User: The target is the head-to-tail stopper from Reyvirus.

Target sequence: MADGFAFPYMVQTYSTVLDSWYDGSTWQDIRDASVALRDTARRTAANTEKRIVYRVPGSTEYGRDSRESLHIVWQGKRVPDWLGQSVASN

Starting nanobody, numbered sequentially: QVQLQESGGGLVQPGGSLRLSCAASGDTSGILFIGWYRQSPGKQRELVATINFQGIIDHVYSVKGRFTISRENAKNAWYLQMNSLKPEDTGVYYCHALARYGGISWGQGTQVTVSS

Structure prediction before any mutation:
């Protein structure tokens, strides 16, 4: 199952001024997307909604204007420390 | 790697209901979202509904109000309740999961046939 975008994870931020989500950087895995999300959070207002979405080919929708073409991986205002980290204990 | 197993498909009359189940096994602690796709004959797979680990749900327009994605108390099982079924809902339904480090995993699919 190798079908898909090379960089399927995308960071987005919500602009209250334009009432829309802005596309940010794209990434191969959740760890790198989460680092980018935290960097974004440090550069935006504390209450800015932000999210990581996963872009899936084969959907009939692809773009910023439709939520149904993007799969929400995480959304919120405060990025948890554990997001993007995985500790395999066994 | 997450392994997924669907069940609950079948033949049903228009207006009827079915409940599909998706059981996940393997490394399930890293699941970021679970979703259902369907594939009708001669068409590409299409997204039906998703739920992420925060509980955020999305549906495609054609099933909004008729299908409900949900999660059992145990974290390893997800459901698609399908009500008011129509012939255009006929197809093979696939559960899929995005894992933190494993990418997308797919089940084998379960057939849903809506026919009088």

All structures and binding outcomes here are computer predictions, not measurements.

What does L98->Y do in the nanobody's CDR3?

Reply: It ranks far lower than the starting design. L98 sits against Y9 and Y54 on the target's strands, and with tyrosine the complex cannot be modelled reliably. The larger, rigid ring may not fit there.

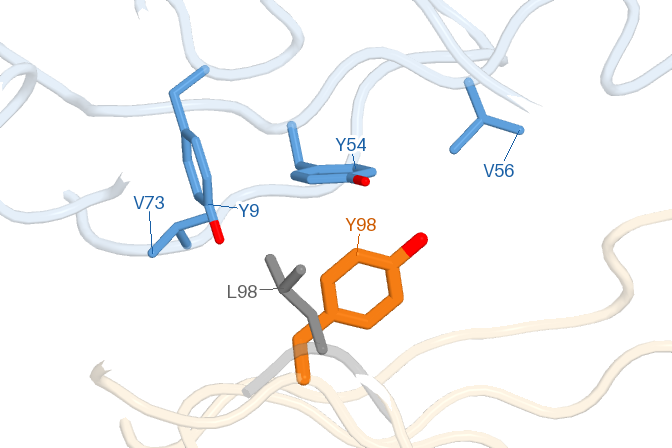
L98->Y near target Y9 and Y54, with the old side chain gray, the new one orange and target residues blue. Dashes in these pictures mark polar contacts in a single prediction; the text follows the consensus of the predictions, so the two can differ.

User: And Y101->T, also in CDR3?

Reply: Predicted affinity decreases. Y101 rests on target S86 and hydrogen-bonds to the loop backbone at G84 and S86. Threonine trades those contacts for target V87. Binder I56 gains target Q75, but binder L98 loses target Y54.

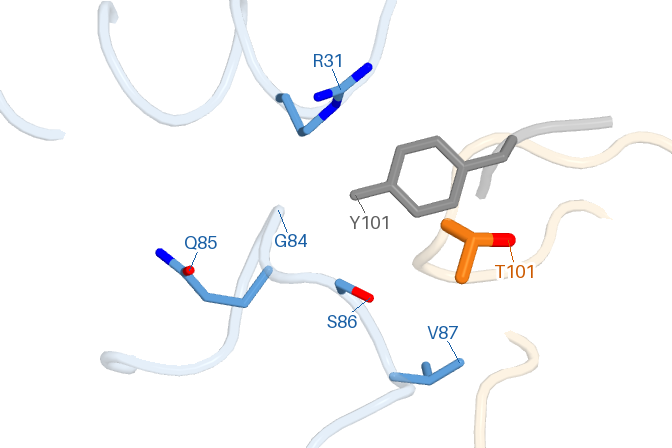
Y101->T beside target G84, S86 and V87.

User: What about Y101->H?

Reply: This variant ranks worse than the start. Histidine keeps an aromatic ring, but may not reproduce tyrosine's fit against the target loop. Its pose is too uncertain to tell.

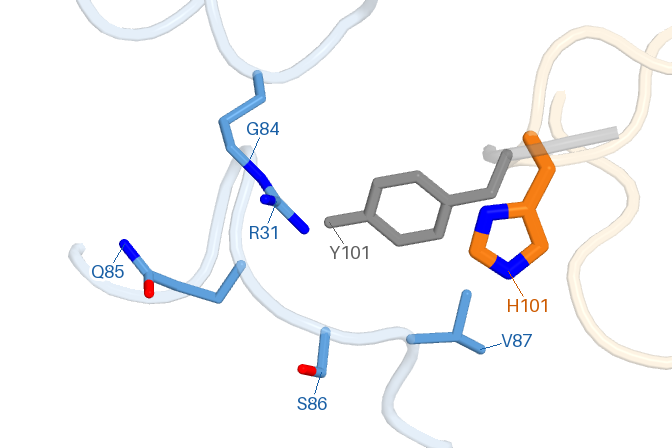
Y101->H beside target G84, Q85 and S86.

User: How does F53->N/R100->S/I104->P fare?

Reply: The combination is predicted to be deleterious. Originally, F53 in CDR2 lies against target W74 and W82, while R100 and I104 in CDR3 meet target I30 and Y54, respectively. No dependable pose emerges, and the mutations' effects cannot be separated.

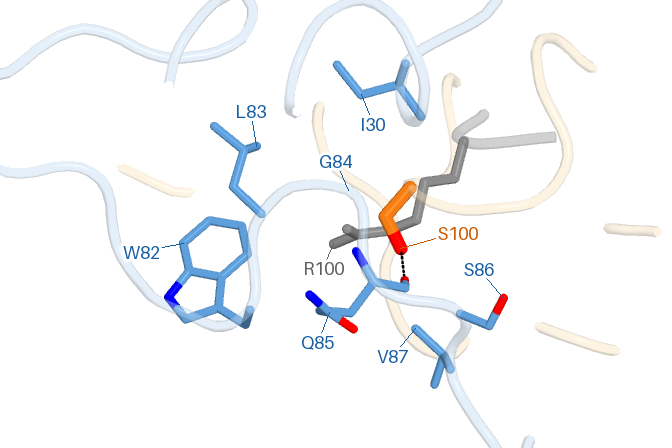
R100->S near target I30, W82 and G84.

User: And N52->L/H59->D/Y101->T?

Reply: Predicted affinity is far lower, and the binding mode is unresolved. In CDR2, N52 hydrogen-bonds to the target backbone at I72 and V73, which leucine's side chain cannot do, while H59 has no consistent contact. Y101->T already ranks lower alone, so the other mutations probably add to the loss.

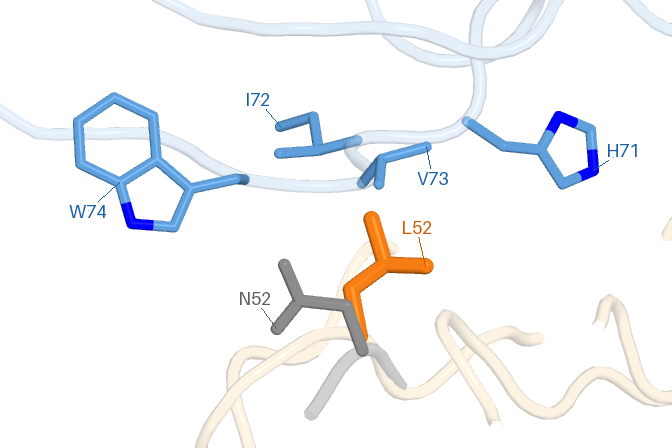
N52->L near target I72 and V73, overlaid on the earlier design's pose.

User: What happens with R100->Y?

Reply: It is predicted to be neutral, so the starting design stays. Tyrosine keeps arginine's contact with target I30 and adds R31, S34 and L83. The pose shifts, however, and among other changes binder Y37 loses its hydrogen bond to target H71 and binder L98 leaves target Y54. Gains and losses may cancel.

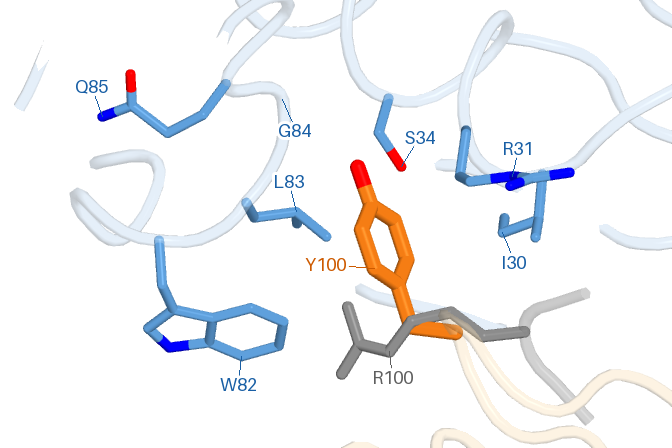
R100->Y among target I30, R31, S34 and L83.

User: And the smaller R100->T?

Reply: It ranks about level with the start. Threonine only grazes target Y9 and I30, and binder Y101 no longer rests on target S86. Arginine's length and charge therefore seem dispensable here.

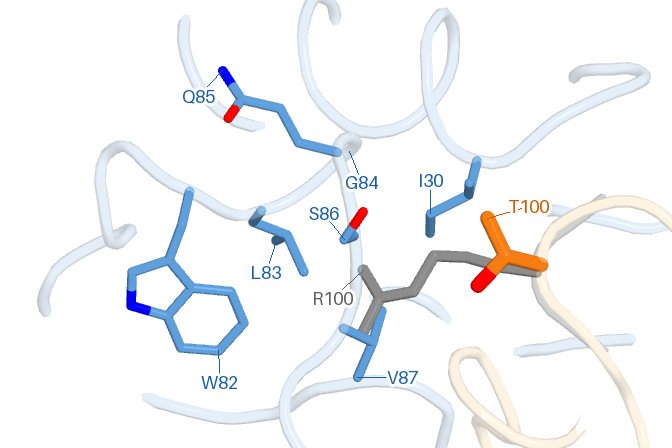
R100->T near target I30 and W82.

User: What does Y101->N do?

Reply: Predicted affinity is lower than for the start. Asparagine can form hydrogen bonds, but the placement is too uncertain to show whether it replaces tyrosine's bonds to target G84 and S86.

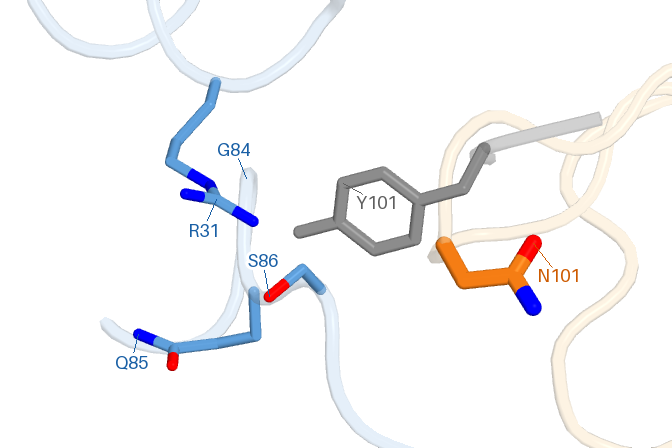
Y101->N beside target G84, Q85 and S86.

User: How about N52->L/F53->V/A99->R?

Reply: This variant ranks far worse and has no reliable pose. It removes the amide that bonds to target I72 and V73, drops the ring against target W74 and W82, and puts a long, charged residue where alanine brushes target Y9. Both variants containing N52->L fall steeply, which casts suspicion on that mutation without isolating it.

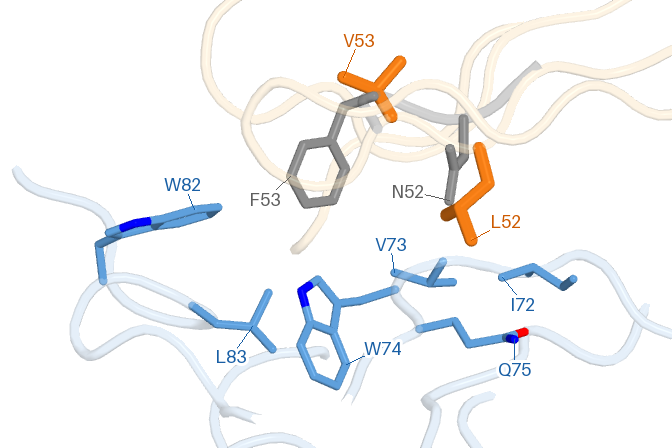
N52->L/F53->V near target I72, V73, W74 and W82, overlaid on the earlier design's pose.

User: And F53->M alone?

Reply: Predicted affinity is essentially unchanged, and the mutation is not kept. Methionine has no lasting hold on target W74 or W82. Elsewhere, binder R100 gains target V87 and binder Y101 stops resting on target S86. The aromatic contact at position 53 appears optional.

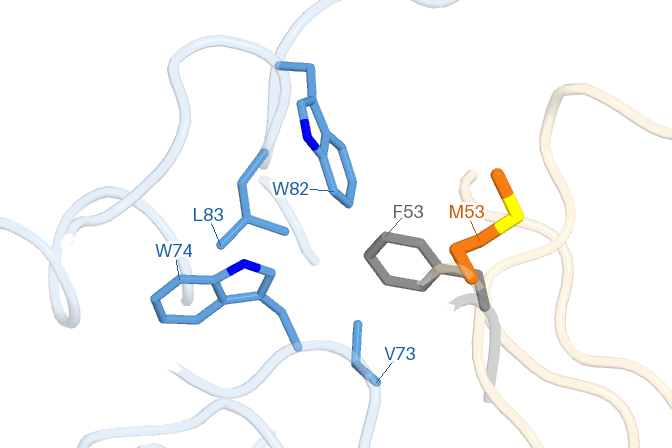
F53->M beside target W74 and W82.

User: What about I56->Y in CDR2?

Reply: It ranks higher and becomes the best design so far. Isoleucine touches target I72, whereas tyrosine spans I72 and Q75, plausibly covering more of that strand. The pose also shifts: binder L32, F33 and L47 gain target L83, I72 and Y54, respectively. Binder F33 and L98 leave target Y54, and binder Y37 loses its bond to target H71. The benefit may partly reflect this rearrangement.

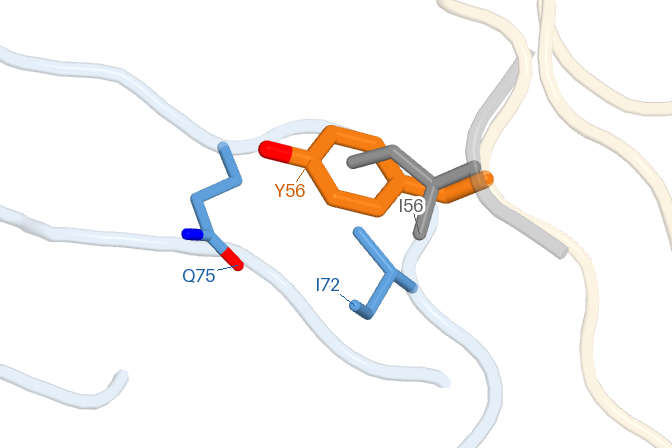
I56->Y beside target I72 and Q75.

User: What does adding H59->F do?

Reply: Predicted affinity increases, making this the best design so far. Both side chains only skim target S69 and H71, so local contacts do not explain the gain. Elsewhere, the nanobody's framework gains a salt bridge from E88 to target R64, while binder S62 loses target Y62.

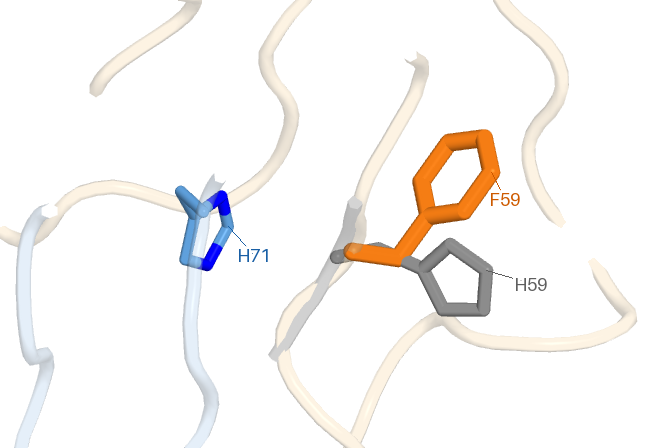
H59->F near target H71.

User: And L32->S in CDR1?

Reply: It ranks far lower than the best design so far. L32 nestles against target I30, V73 and L83, while serine scarcely reaches V73. A small polar residue probably leaves this hydrophobic patch poorly covered. Binder E88 also loses its salt bridge.

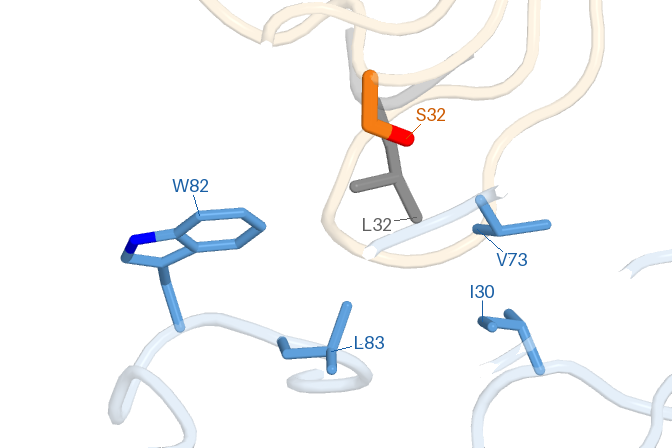
L32->S among target I30, V73, W82 and L83.

User: How does Y101->L fare?

Reply: It is predicted to be neutral and is not carried forward. In the current design, Y101 rests on target S86 without its original hydrogen bonds. Leucine keeps that contact and adds target V87, while binder R100 loses a backbone hydrogen bond to target G84. Tyrosine may matter less in this pose.

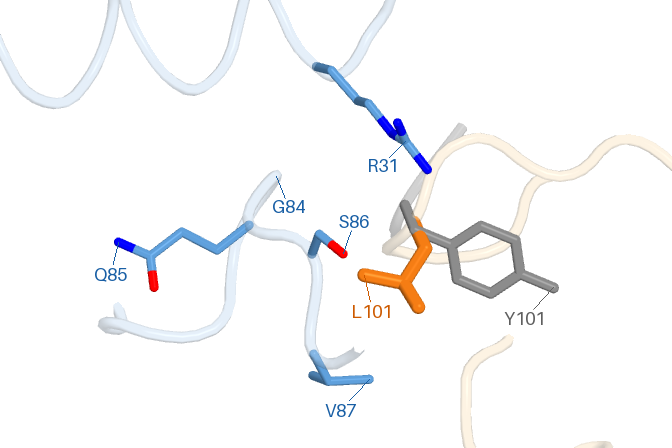
Y101->L beside target S86 and V87.

User: What about F33->K in CDR1?

Reply: Predicted affinity decreases sharply. F33 lies across target H71, I72 and V73, and the lysine variant cannot be placed with confidence. A flexible, charged chain is probably a poor substitute for a ring on this largely nonpolar surface.

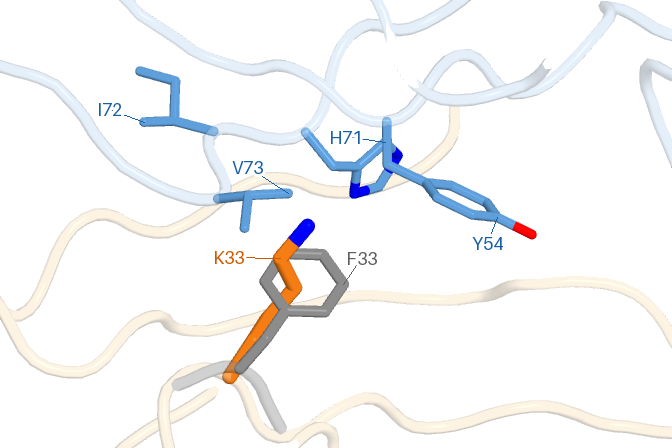
F33->K near target H71, I72 and V73, overlaid on the earlier design's pose.

User: And Y56->V?

Reply: It ranks worse than the best design so far. Valine keeps target I72 but loses Q75, and binder D58 comes away from target L70. As with the original isoleucine, a short branched side chain seems to cover too little of the strand.

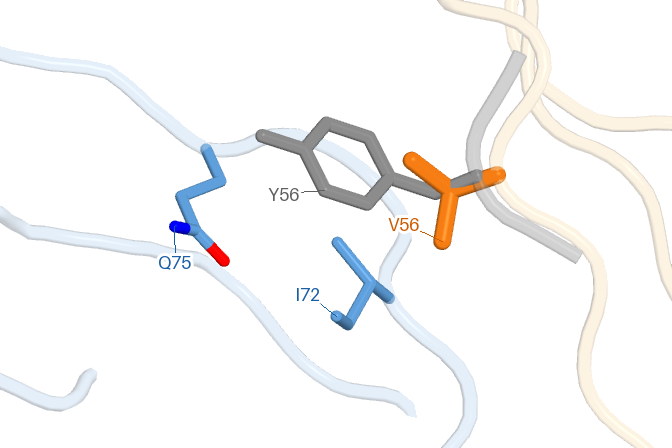
Y56->V beside target I72 and Q75.

User: What does Q54->N/Y56->L/R100->F do?

Reply: It is predicted to be strongly deleterious, with no trustworthy pose. Binder Q54 lies against target W74 and hydrogen-bonds to the Q75 backbone, which the shorter asparagine might not reach. The variant also replaces the tyrosine spanning target I72 and Q75 and the arginine against target W82. No single mutation can be blamed.

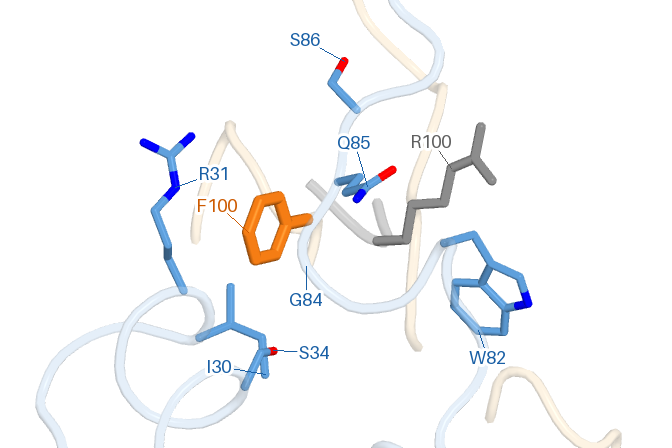
R100->F near target I30, W82 and G84.

User: And G30->R/D58->N/Y101->N?

Reply: This combination ranks better and becomes the best design so far. In CDR1, R30 lightly touches target A88, where glycine has no stable contact. In CDR2, N58 keeps aspartate's packing against target L70 and H71 and its hydrogen bond to the I72 backbone, and adds a bond to the L70 backbone. Unlike aspartate, the amide can donate as well as accept hydrogen bonds, which may suit this strand. N101 retains the contact with target S86.

None of these mutations is isolated here, and Y101->N alone ranks lower in the starting design, so the credit belongs to the set.

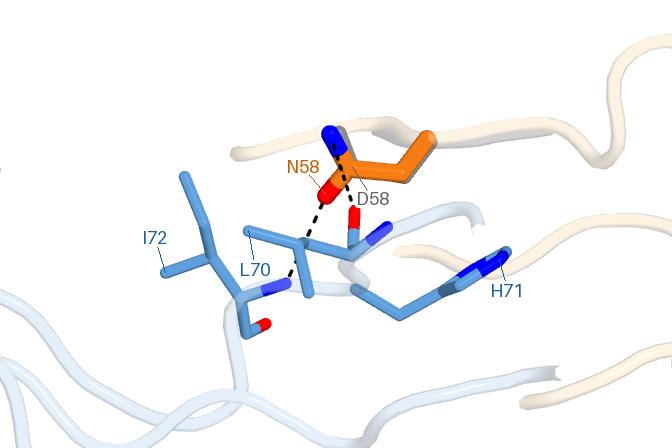
D58->N beside target L70, H71 and I72.

User: What about N58->S?

Reply: Predicted affinity is lower, so asparagine stays. Serine still bonds to the target's L70 backbone and touches H71, but loses the I72 bond and the packing against L70. Binder R100 also loses its backbone bond to target G84. Serine seems too short to bridge L70 and I72.

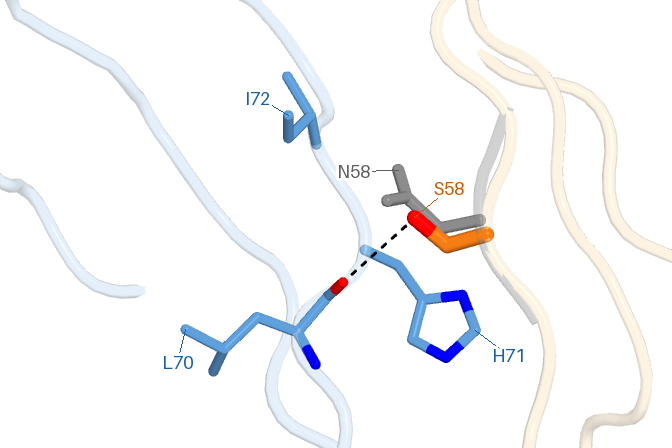
N58->S beside target L70, H71 and I72.

User: Which design is best overall, and what does this target want from a binder?

Reply: The best carries G30->R/I56->Y/D58->N/H59->F/Y101->N. It ranks far higher than the start, and its interface is predicted with confidence.

Final sequence: QVQLQESGGGLVQPGGSLRLSCAASGDTSRILFIGWYRQSPGKQRELVATINFQGYINFVYSVKGRFTISRENAKNAWYLQMNSLKPEDTGVYYCHALARNGGISWGQGTQVTVSS

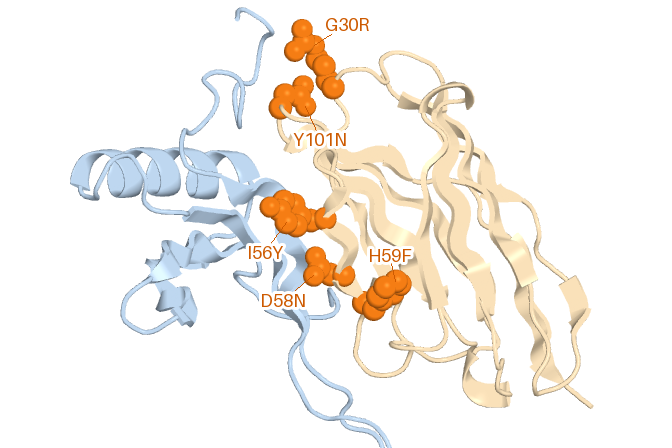
The final complex, with the target pale blue, the binder pale orange and side chains that differ from the start as orange spheres.

The predictions favor a binder that follows the target strand from L70 to Q75, pairing hydrophobic cover with hydrogen bonds to its backbone. In CDR1, they favor leucine at 32 against target I30, V73, W82 and L83, and phenylalanine at 33 across target H71 to V73. In CDR2, they favor tyrosine at 56, spanning target I72 and Q75, and asparagine at 58, bridging target L70 and I72. Binder N52 and Q54 supply further bonds to that backbone, though both are varied only in combinations. Phenylalanine is preferred over histidine at 59 for unclear reasons.

In CDR3, leucine at 98 suits target Y9 and I30. Position 100 tolerates tyrosine or threonine in the starting design, just as CDR2 position 53 tolerates methionine, while the preference at 101 appears to depend on the rest of the binder.

The predictions argue against a small polar residue at 32, a charged one at 33, a bulky ring at 98, short side chains at 56 or 58 and, more tentatively, losing the amide at 52.